# Side-chain swaps in a minibinder for a DUF2853 family protein

How can a small helical protein grip a surface that mixes positive charge with exposed hydrocarbon? The site on this target, a DUF2853 family protein from Pseudomonadota, is mostly helical and sets lysines and arginines beside small polar and nonpolar residues. Any side chain that docks there must repay the cost of shedding its water.

The target sequence: MTDYLADVKRYDPDADPAVVDKIIKHLGIALRSSRDAALVSCSDPSELDRVREKWAMKKLGADADTSNAIIKEVCEQMKGDRQKERVTFYYLVAKKMGKLGDL

The starting binder, 91 residues long: QQQQQLEQQLDQALEQNNLTYMDLDDLQQDKEVMRELIKERAKKDPKWAKYLEKEIDPDDEEMQDMIYEALLTDPDFLKKFIEKAKEKQAQ

Modelled complex:
């Protein structure tokens, strides 16, 4: 089992375990499945479109332009990770939007 | 090893239908659709009836585990889940 909290804390040492747990539960099926579904590829436009539409816009309430900008910022922030954990990606999107408290 | 084979079969079914696991997660968060799918499954497996006694909680980990197991092991449930995910994708 991947230690999702530890991976998030590489980017935000102050990450609240309860917030990370809520993201883990939101991604229920993807995280139970194969390893590829637990990762985000910044070179895959359809995958980024789903993060924009389902997470940033639908769940977190941002408009499309804001969501695109934040997702590009998170991709840049995480460029040192060849394999980007989906939990961490989703966490950083919510953090940049100031929406961690709304989870 | 057996779960890995079943997961490969699920991966193939999703790919064939132009779906991803994130599309399945989106459907799992839809309380109304999930209630419908659970009601259908409960006709064959009474263990699922308890989830109909209250409002569906998408974050219920036991329910998530049971749903995932059914996606891997019940072809009829998988087919219905995929049909609903495709309908939702069109919205």
């Amino acid at each position: 089992m991947t230690d999702y909290l530890a991976d998030v804390k590489r980017y935000d040492p102050d990450a609240d375990p309860a917030v990370v747990d809520k993201i883990i539960k939101h991604l229920g099926i993807a995280l139970r499945s194969s390893r590829d579904a637990a990762l985000v590829s910044c070179s895959d436009p359809s995958e980024l479109d789903r993060v924009r539409e389902k997470w940033a816009m639908k769940k977190l309430g941002a408009d499309a332009d804001t969501s695109n900008a934040i997702i590009k910022e998170v991709c840049e922030q995480m460029k040192g990770d060849r394999q980007k954990e989906r939990v961490t990606f989703y966490y950083l999107v919510a953090k940049k939007m100031g929406k961690l408290g709304d989870l | 090893q057996q779960q890995q084979q079943l997961e490969q079969q699920l991966d193939q079914a999703l790919e064939q239908n132009n779906l991803t696991y994130m599309d399945l997660d989106d459907l799992q968060q839809d309380k109304e659709v999930m209630r419908e799918l659970i009601k259908e499954r409960a006709k064959k497996d009474p263990k699922w009836a308890k989830y109909l006694e209250k409002e569906i909680d998408p974050d219920d980990e036991e329910m998530q585990d049971m749903i995932y197991e059914a996606l891997l092991t019940d072809p009829d449930f998988l087919k219905k889940f995929i049909e609903k995910a495709k309908e939702k994708q069109a919205q």

All structures and binding changes here are computed by a model, and none is measured. Each variant makes one swap in the incumbent, the best design so far, and is compared with it.

## L71E

The binder's L71, in helix 5, just grazes the target's I29. In the L71E variant, the predicted bond with the target is weaker than in the incumbent. The model cannot place this variant reliably. A charge beside isoleucine may be costly, or leucine may support the binder's own fold.

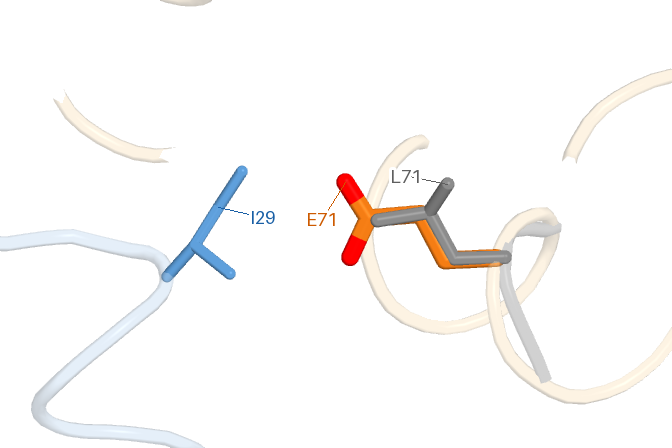
L71E laid onto the earlier pose near target I29, with the old side chain gray, the new one orange and target residues blue. In every panel, a dashed line is a polar contact in that particular model; the text goes by what most predictions agree on, which may be fewer bonds.

## Q64W

Also in helix 5, the binder's Q64 hydrogen-bonds to the target's R32 and K25 backbone. Q64W is expected to weaken the complex. No trustworthy pose emerges, but a bulky indole probably cannot reproduce the bonds of a slender amide.

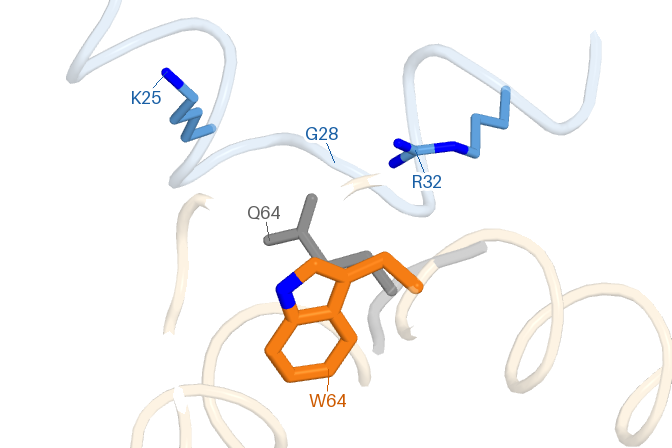
Q64W with target K25, G28 and R32.

## Q28H

The binder's Q28, in helix 2, rests against the target's I29. The predicted affinity conferred by Q28H trails that of the incumbent. The pose is uncertain, so we can only suggest that a stiff ring fits less well than flexible glutamine.

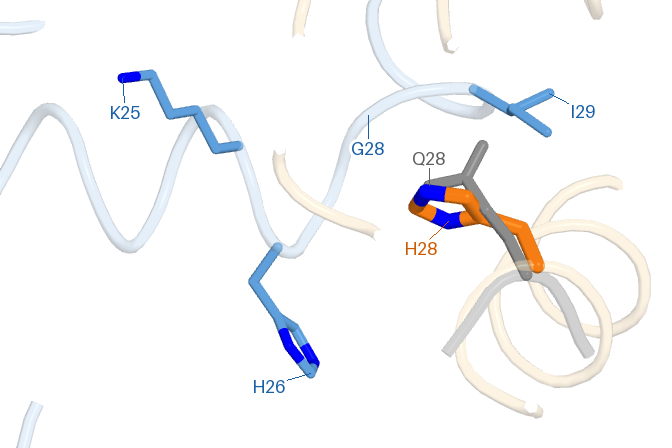
Q28H with target K25, H26, G28 and I29.

## Y68H

From helix 5, the binder's Y68 lies across the target's I29, R32 and S33. Swapping it for histidine hurts predicted binding. The model settles on no dependable arrangement. Histidine keeps a ring, but a smaller, more polar one that may supply too little nonpolar surface.

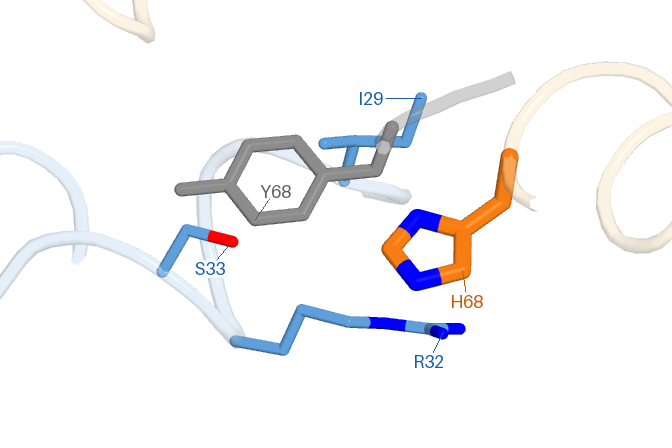
Y68H with target I29, R32 and S33.

## D26Y

The binder's D26, in helix 2, leans on the target's K54 and forms salt bridges with it and K58. Under D26Y, predicted binding is worse. Although the geometry is unresolved, neutral tyrosine cannot form salt bridges, which is a plausible cause.

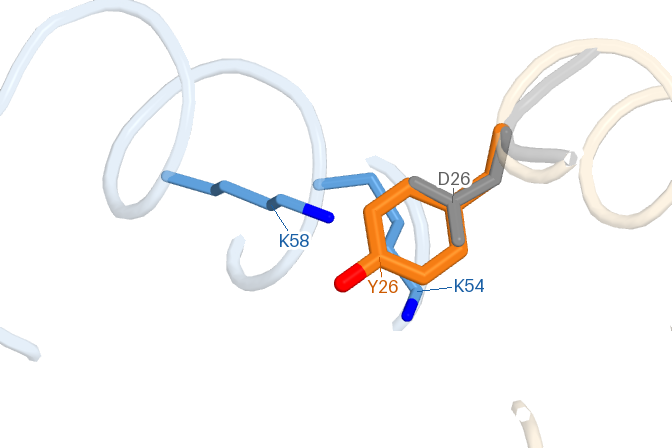
D26Y laid onto the earlier pose, with target K54 and K58.

## D25A

The binder's D25, in helix 2, touches the target's L27 and I29 and hydrogen-bonds to the backbone of I29 and A30. According to the prediction, D25A makes the binder better at holding the target, and it becomes the incumbent.

The new alanine nestles against target A30, and its neighbors adjust. Binder Q28 gains a hydrogen bond to the target's I29 backbone, binder D26 trades target K58 for R50, and binder Y21 leaves target I29 and A30 while gaining S34. Burying a carboxylate among nonpolar residues probably costs more than its hydrogen bonds return.

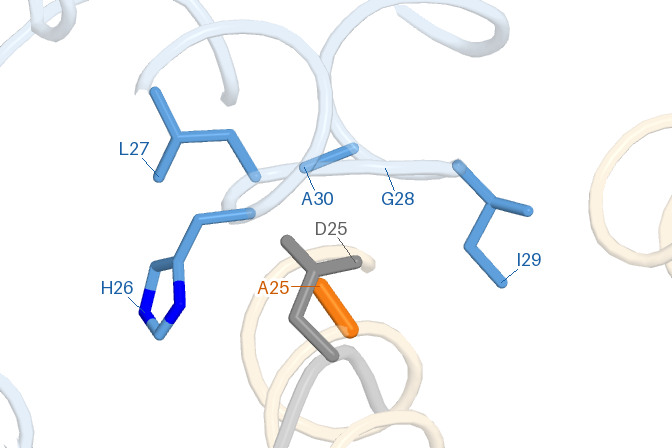
D25A with target H26, L27, G28, I29 and A30.

## Y68I

This swap returns to the binder's Y68 and its contacts with target I29, R32 and S33. In the Y68I variant, the predicted bond is about as strong as in the incumbent, which stays.

Isoleucine meets target G28 and R32. Among other shifts, binder L71 reaches target I29, while binder Q29 and Q64 lose hydrogen bonds to the target's backbone. Gains and losses may cancel. Taken with Y68H, this suggests that nonpolar bulk matters more here than a ring.

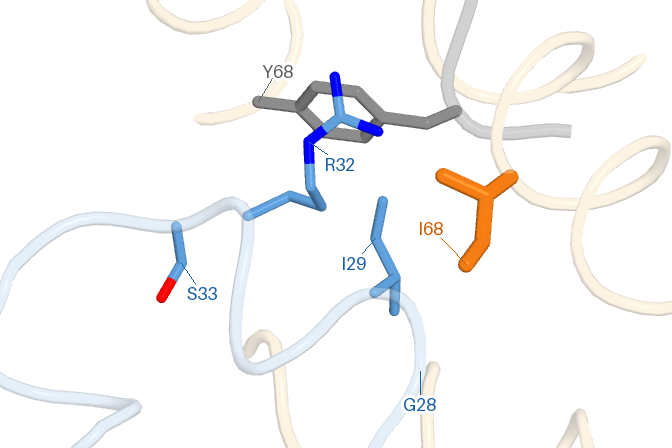
Y68I with target G28, I29, R32 and S33.

## Q29Y

The binder's Q29, in helix 2, lies against the target's H26 and hydrogen-bonds to its backbone. Q29Y is expected to weaken the complex.

Tyrosine still touches target H26 but bonds to the K25 backbone instead, and binder M22 gains contact with target L27. These contacts do not explain the decline.

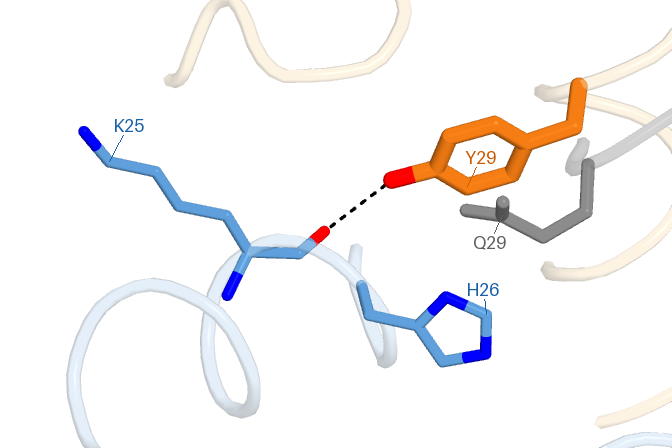
Q29Y with target K25 and H26.

## D26E

In the incumbent, the binder's D26 forms a salt bridge with the target's R50 and touches K54. The predicted affinity conferred by D26E exceeds that of the incumbent, so this swap is carried forward alongside D25A.

Glutamate keeps the salt bridge and lies along both target R50 and K54. Its extra methylene likely adds contact while preserving the charge that tyrosine lacks.

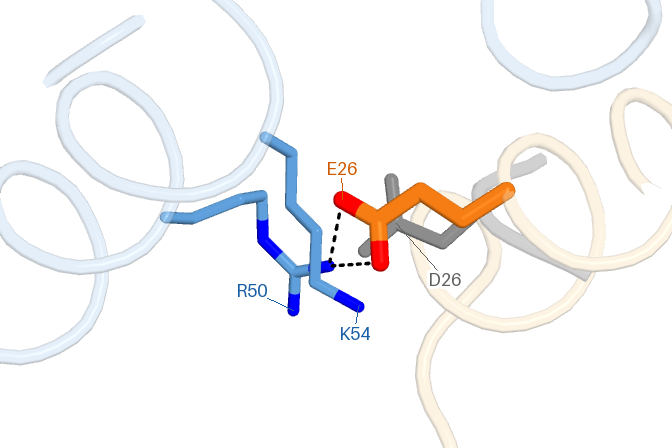
D26E with target R50 and K54.

## L24M

The binder's L24, in helix 2, only brushes the target's I29. Methionine at this position hurts predicted binding. Its contact with target I29 is just as faint, leaving the loss unexplained at the interface.

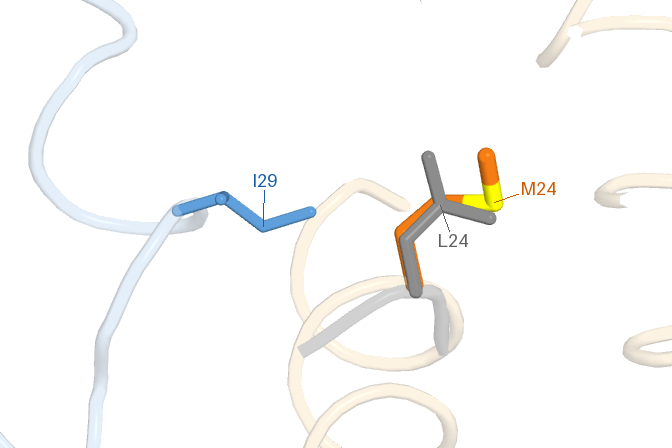
L24M with target I29.

## D65W

The binder's D65, in helix 5, forms a salt bridge with the target's R32. Under D65W, predicted binding is worse.

Tryptophan rests against target R32, but binder Y68 loses its contact there. Binder A25 also parts from target A30, and binder Q28 loses its bond to the target's I29 backbone. The large ring appears to sacrifice a charge pair and unsettle the wider fit.

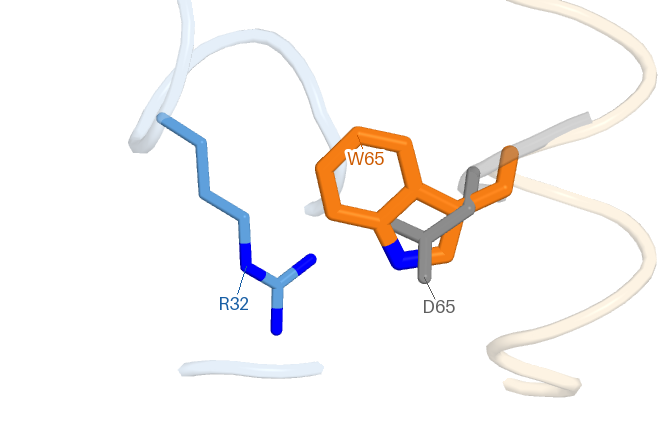
D65W with target R32.

## E61A

The binder's E61, in helix 5, touches the target's K25 but sits near the like-charged target D21. According to the prediction, E61A makes the binder worse at holding the target.

Alanine makes only a glancing contact with target R32. Glutamate's contact with the target's positive K25 may outweigh the repulsion, so an apparent charge conflict is not always worth removing.

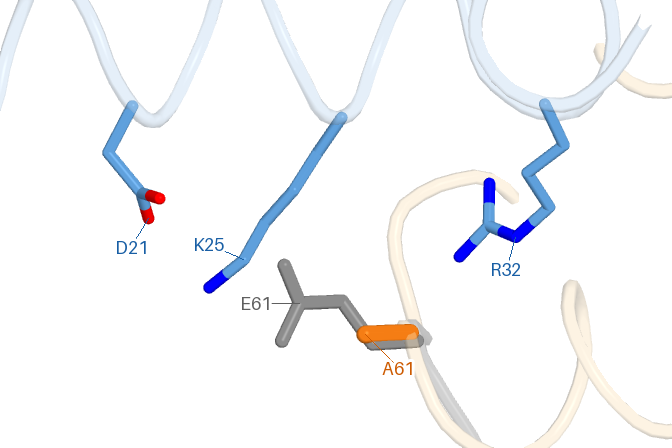
E61A with target D21, K25 and R32.

## D23E

The binder's D23, in helix 2, forms a salt bridge with the target's R50. In the D23E variant, the predicted bond with the target is far weaker than in the incumbent.

Glutamate scarcely meets target R50, and binder T20 loses its hydrogen bond to that arginine. Closer contact between binder L24 and target I29 does not compensate. The lengthening that helps at binder position 26 seems to misplace the carboxylate here.

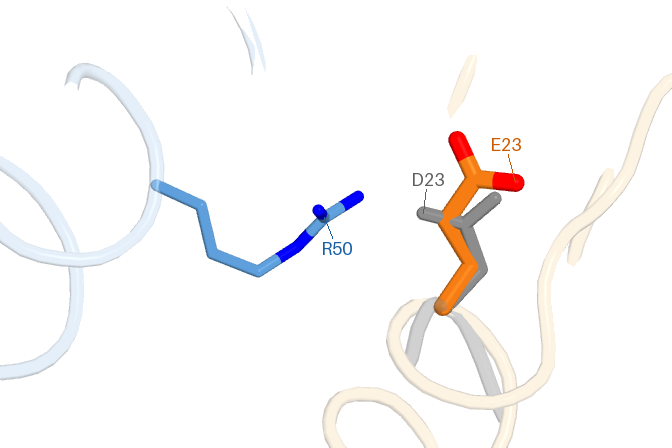
D23E with target R50.

## E26Q

The binder's E26 lies along the target's R50 and K54, with a salt bridge to R50. E26Q is expected to weaken the complex greatly.

The model offers no reliable pose. Because glutamine is nearly glutamate's shape but neutral, the comparison points to charge as the key property, in agreement with D26Y.

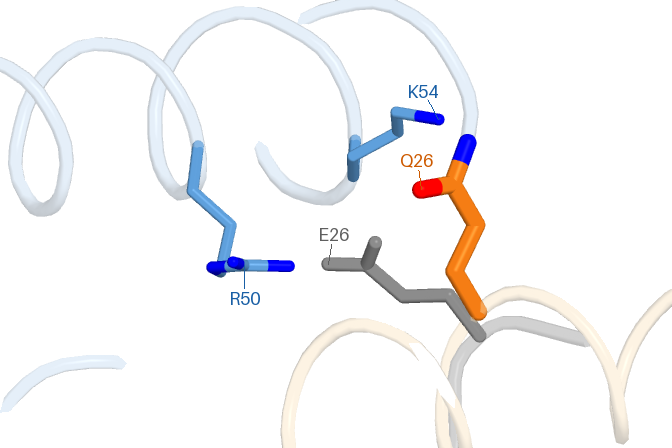
E26Q laid onto the earlier pose, with target R50 and K54.

## Y21D

The binder's Y21, in helix 2, now rests against the target's S33 and S34. The predicted affinity conferred by Y21D falls far short of the incumbent's.

Aspartate hydrogen-bonds to both target serines. Those bonds probably cannot repay the loss of tyrosine's broad surface and the cost of stripping water from a charge.

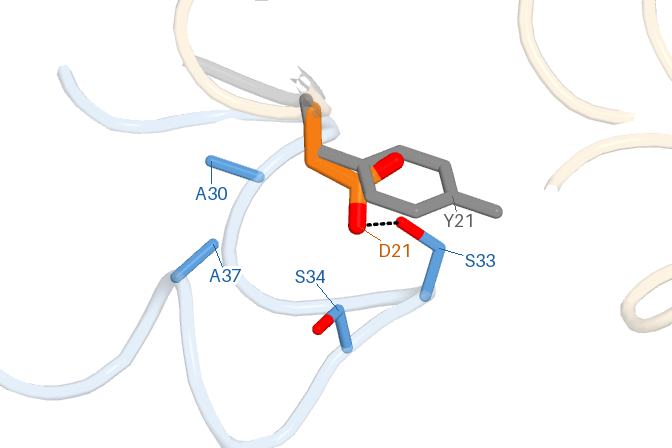
Y21D with target A30, S33, S34 and A37.

## Y21M

The binder's Y21, still against target S33 and S34, is swapped for methionine. This greatly helps predicted binding, and Y21M joins D25A+D26E in the incumbent.

Methionine contacts target I29 and S33, and binder I67 also comes against I29. A flexible nonpolar chain plausibly helps enclose that isoleucine in a way that neither rigid tyrosine nor charged aspartate can.

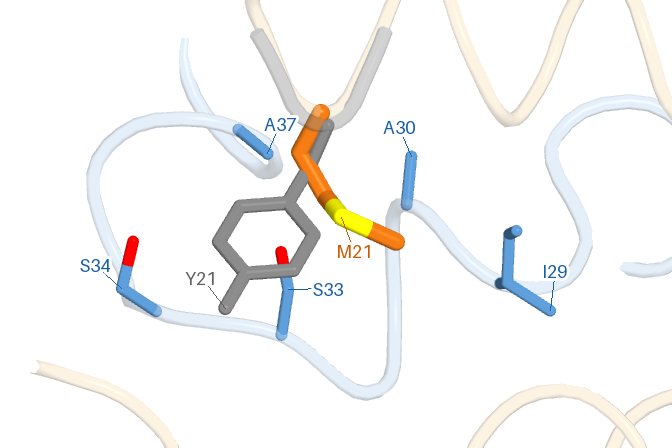
Y21M with target I29, A30, S33, S34 and A37.

## A25P

The binder's A25 sits against the target's A30. Under A25P, predicted binding is far worse, and the incumbent stays.

Proline touches target L27 as well as A30. However, binder E26 abandons target R50 for K58, and binder Q29 loses its bond to the target's H26 backbone, despite new contacts from binder Q28 and Q64. Proline lacks a backbone NH and may distort helix 2, so removing aspartate's charge is evidently not enough on its own.

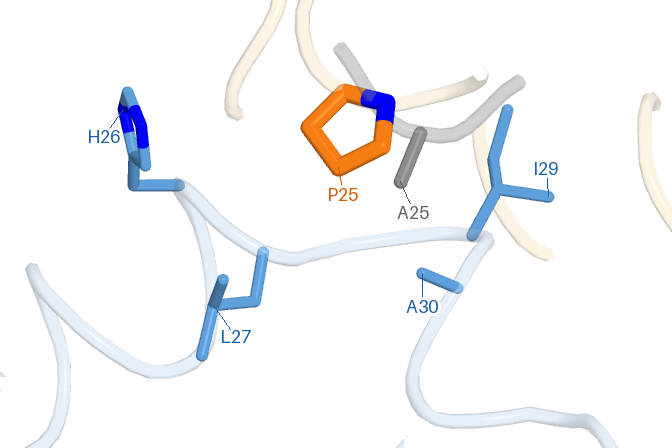
A25P with target H26, L27, I29 and A30.

## The resulting design

The best design is Y21M+D25A+D26E. It is predicted to bind far better than the start, and its interface is modelled with confidence.

Its sequence: QQQQQLEQQLDQALEQNNLTMMDLAELQQDKEVMRELIKERAKKDPKWAKYLEKEIDPDDEEMQDMIYEALLTDPDFLKKFIEKAKEKQAQ

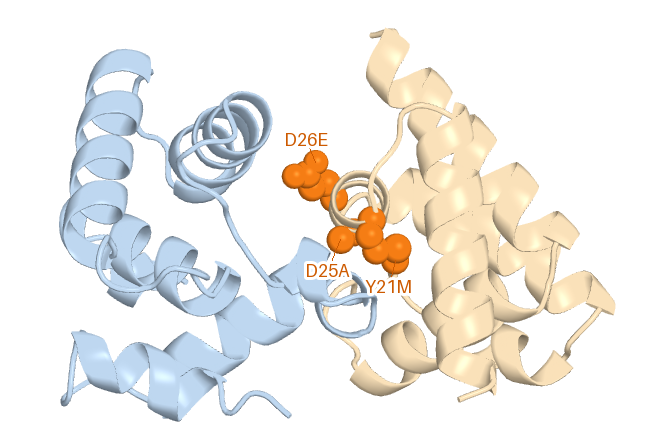
The whole final complex, with the target pale blue, the binder pale orange and side chains that differ from the start as orange spheres.

## What this target wants from a binder

The predictions favor a nonpolar center around the target's I29 and A30. On the binder, that means flexible methionine at 21 and small, helix-friendly alanine at 25, with I67 alongside. Binder position 68 appears to need nonpolar bulk, from either tyrosine or isoleucine, and leucine is preferred to the alternatives tried at 24 and 71.

Around that center, the predictions favor acids matched in length to the target's basic residues. Target R50 pairs with a short aspartate at binder position 23, supported by binder T20, and with a longer glutamate at 26, which also pairs with target K54 in the final model. Binder D65 pairs with target R32, and binder E61 is worth keeping against target K25. Glutamines at binder positions 28, 29 and 64 add hydrogen bonds to the target's backbone.

The modelled results argue against aspartate at binder positions 21 and 25, proline at 25, a longer acid at 23, and rings in place of those glutamines. They also warn against neutralizing binder position 26, 61 or 65: on this site, the charged rim seems to matter along with the nonpolar center.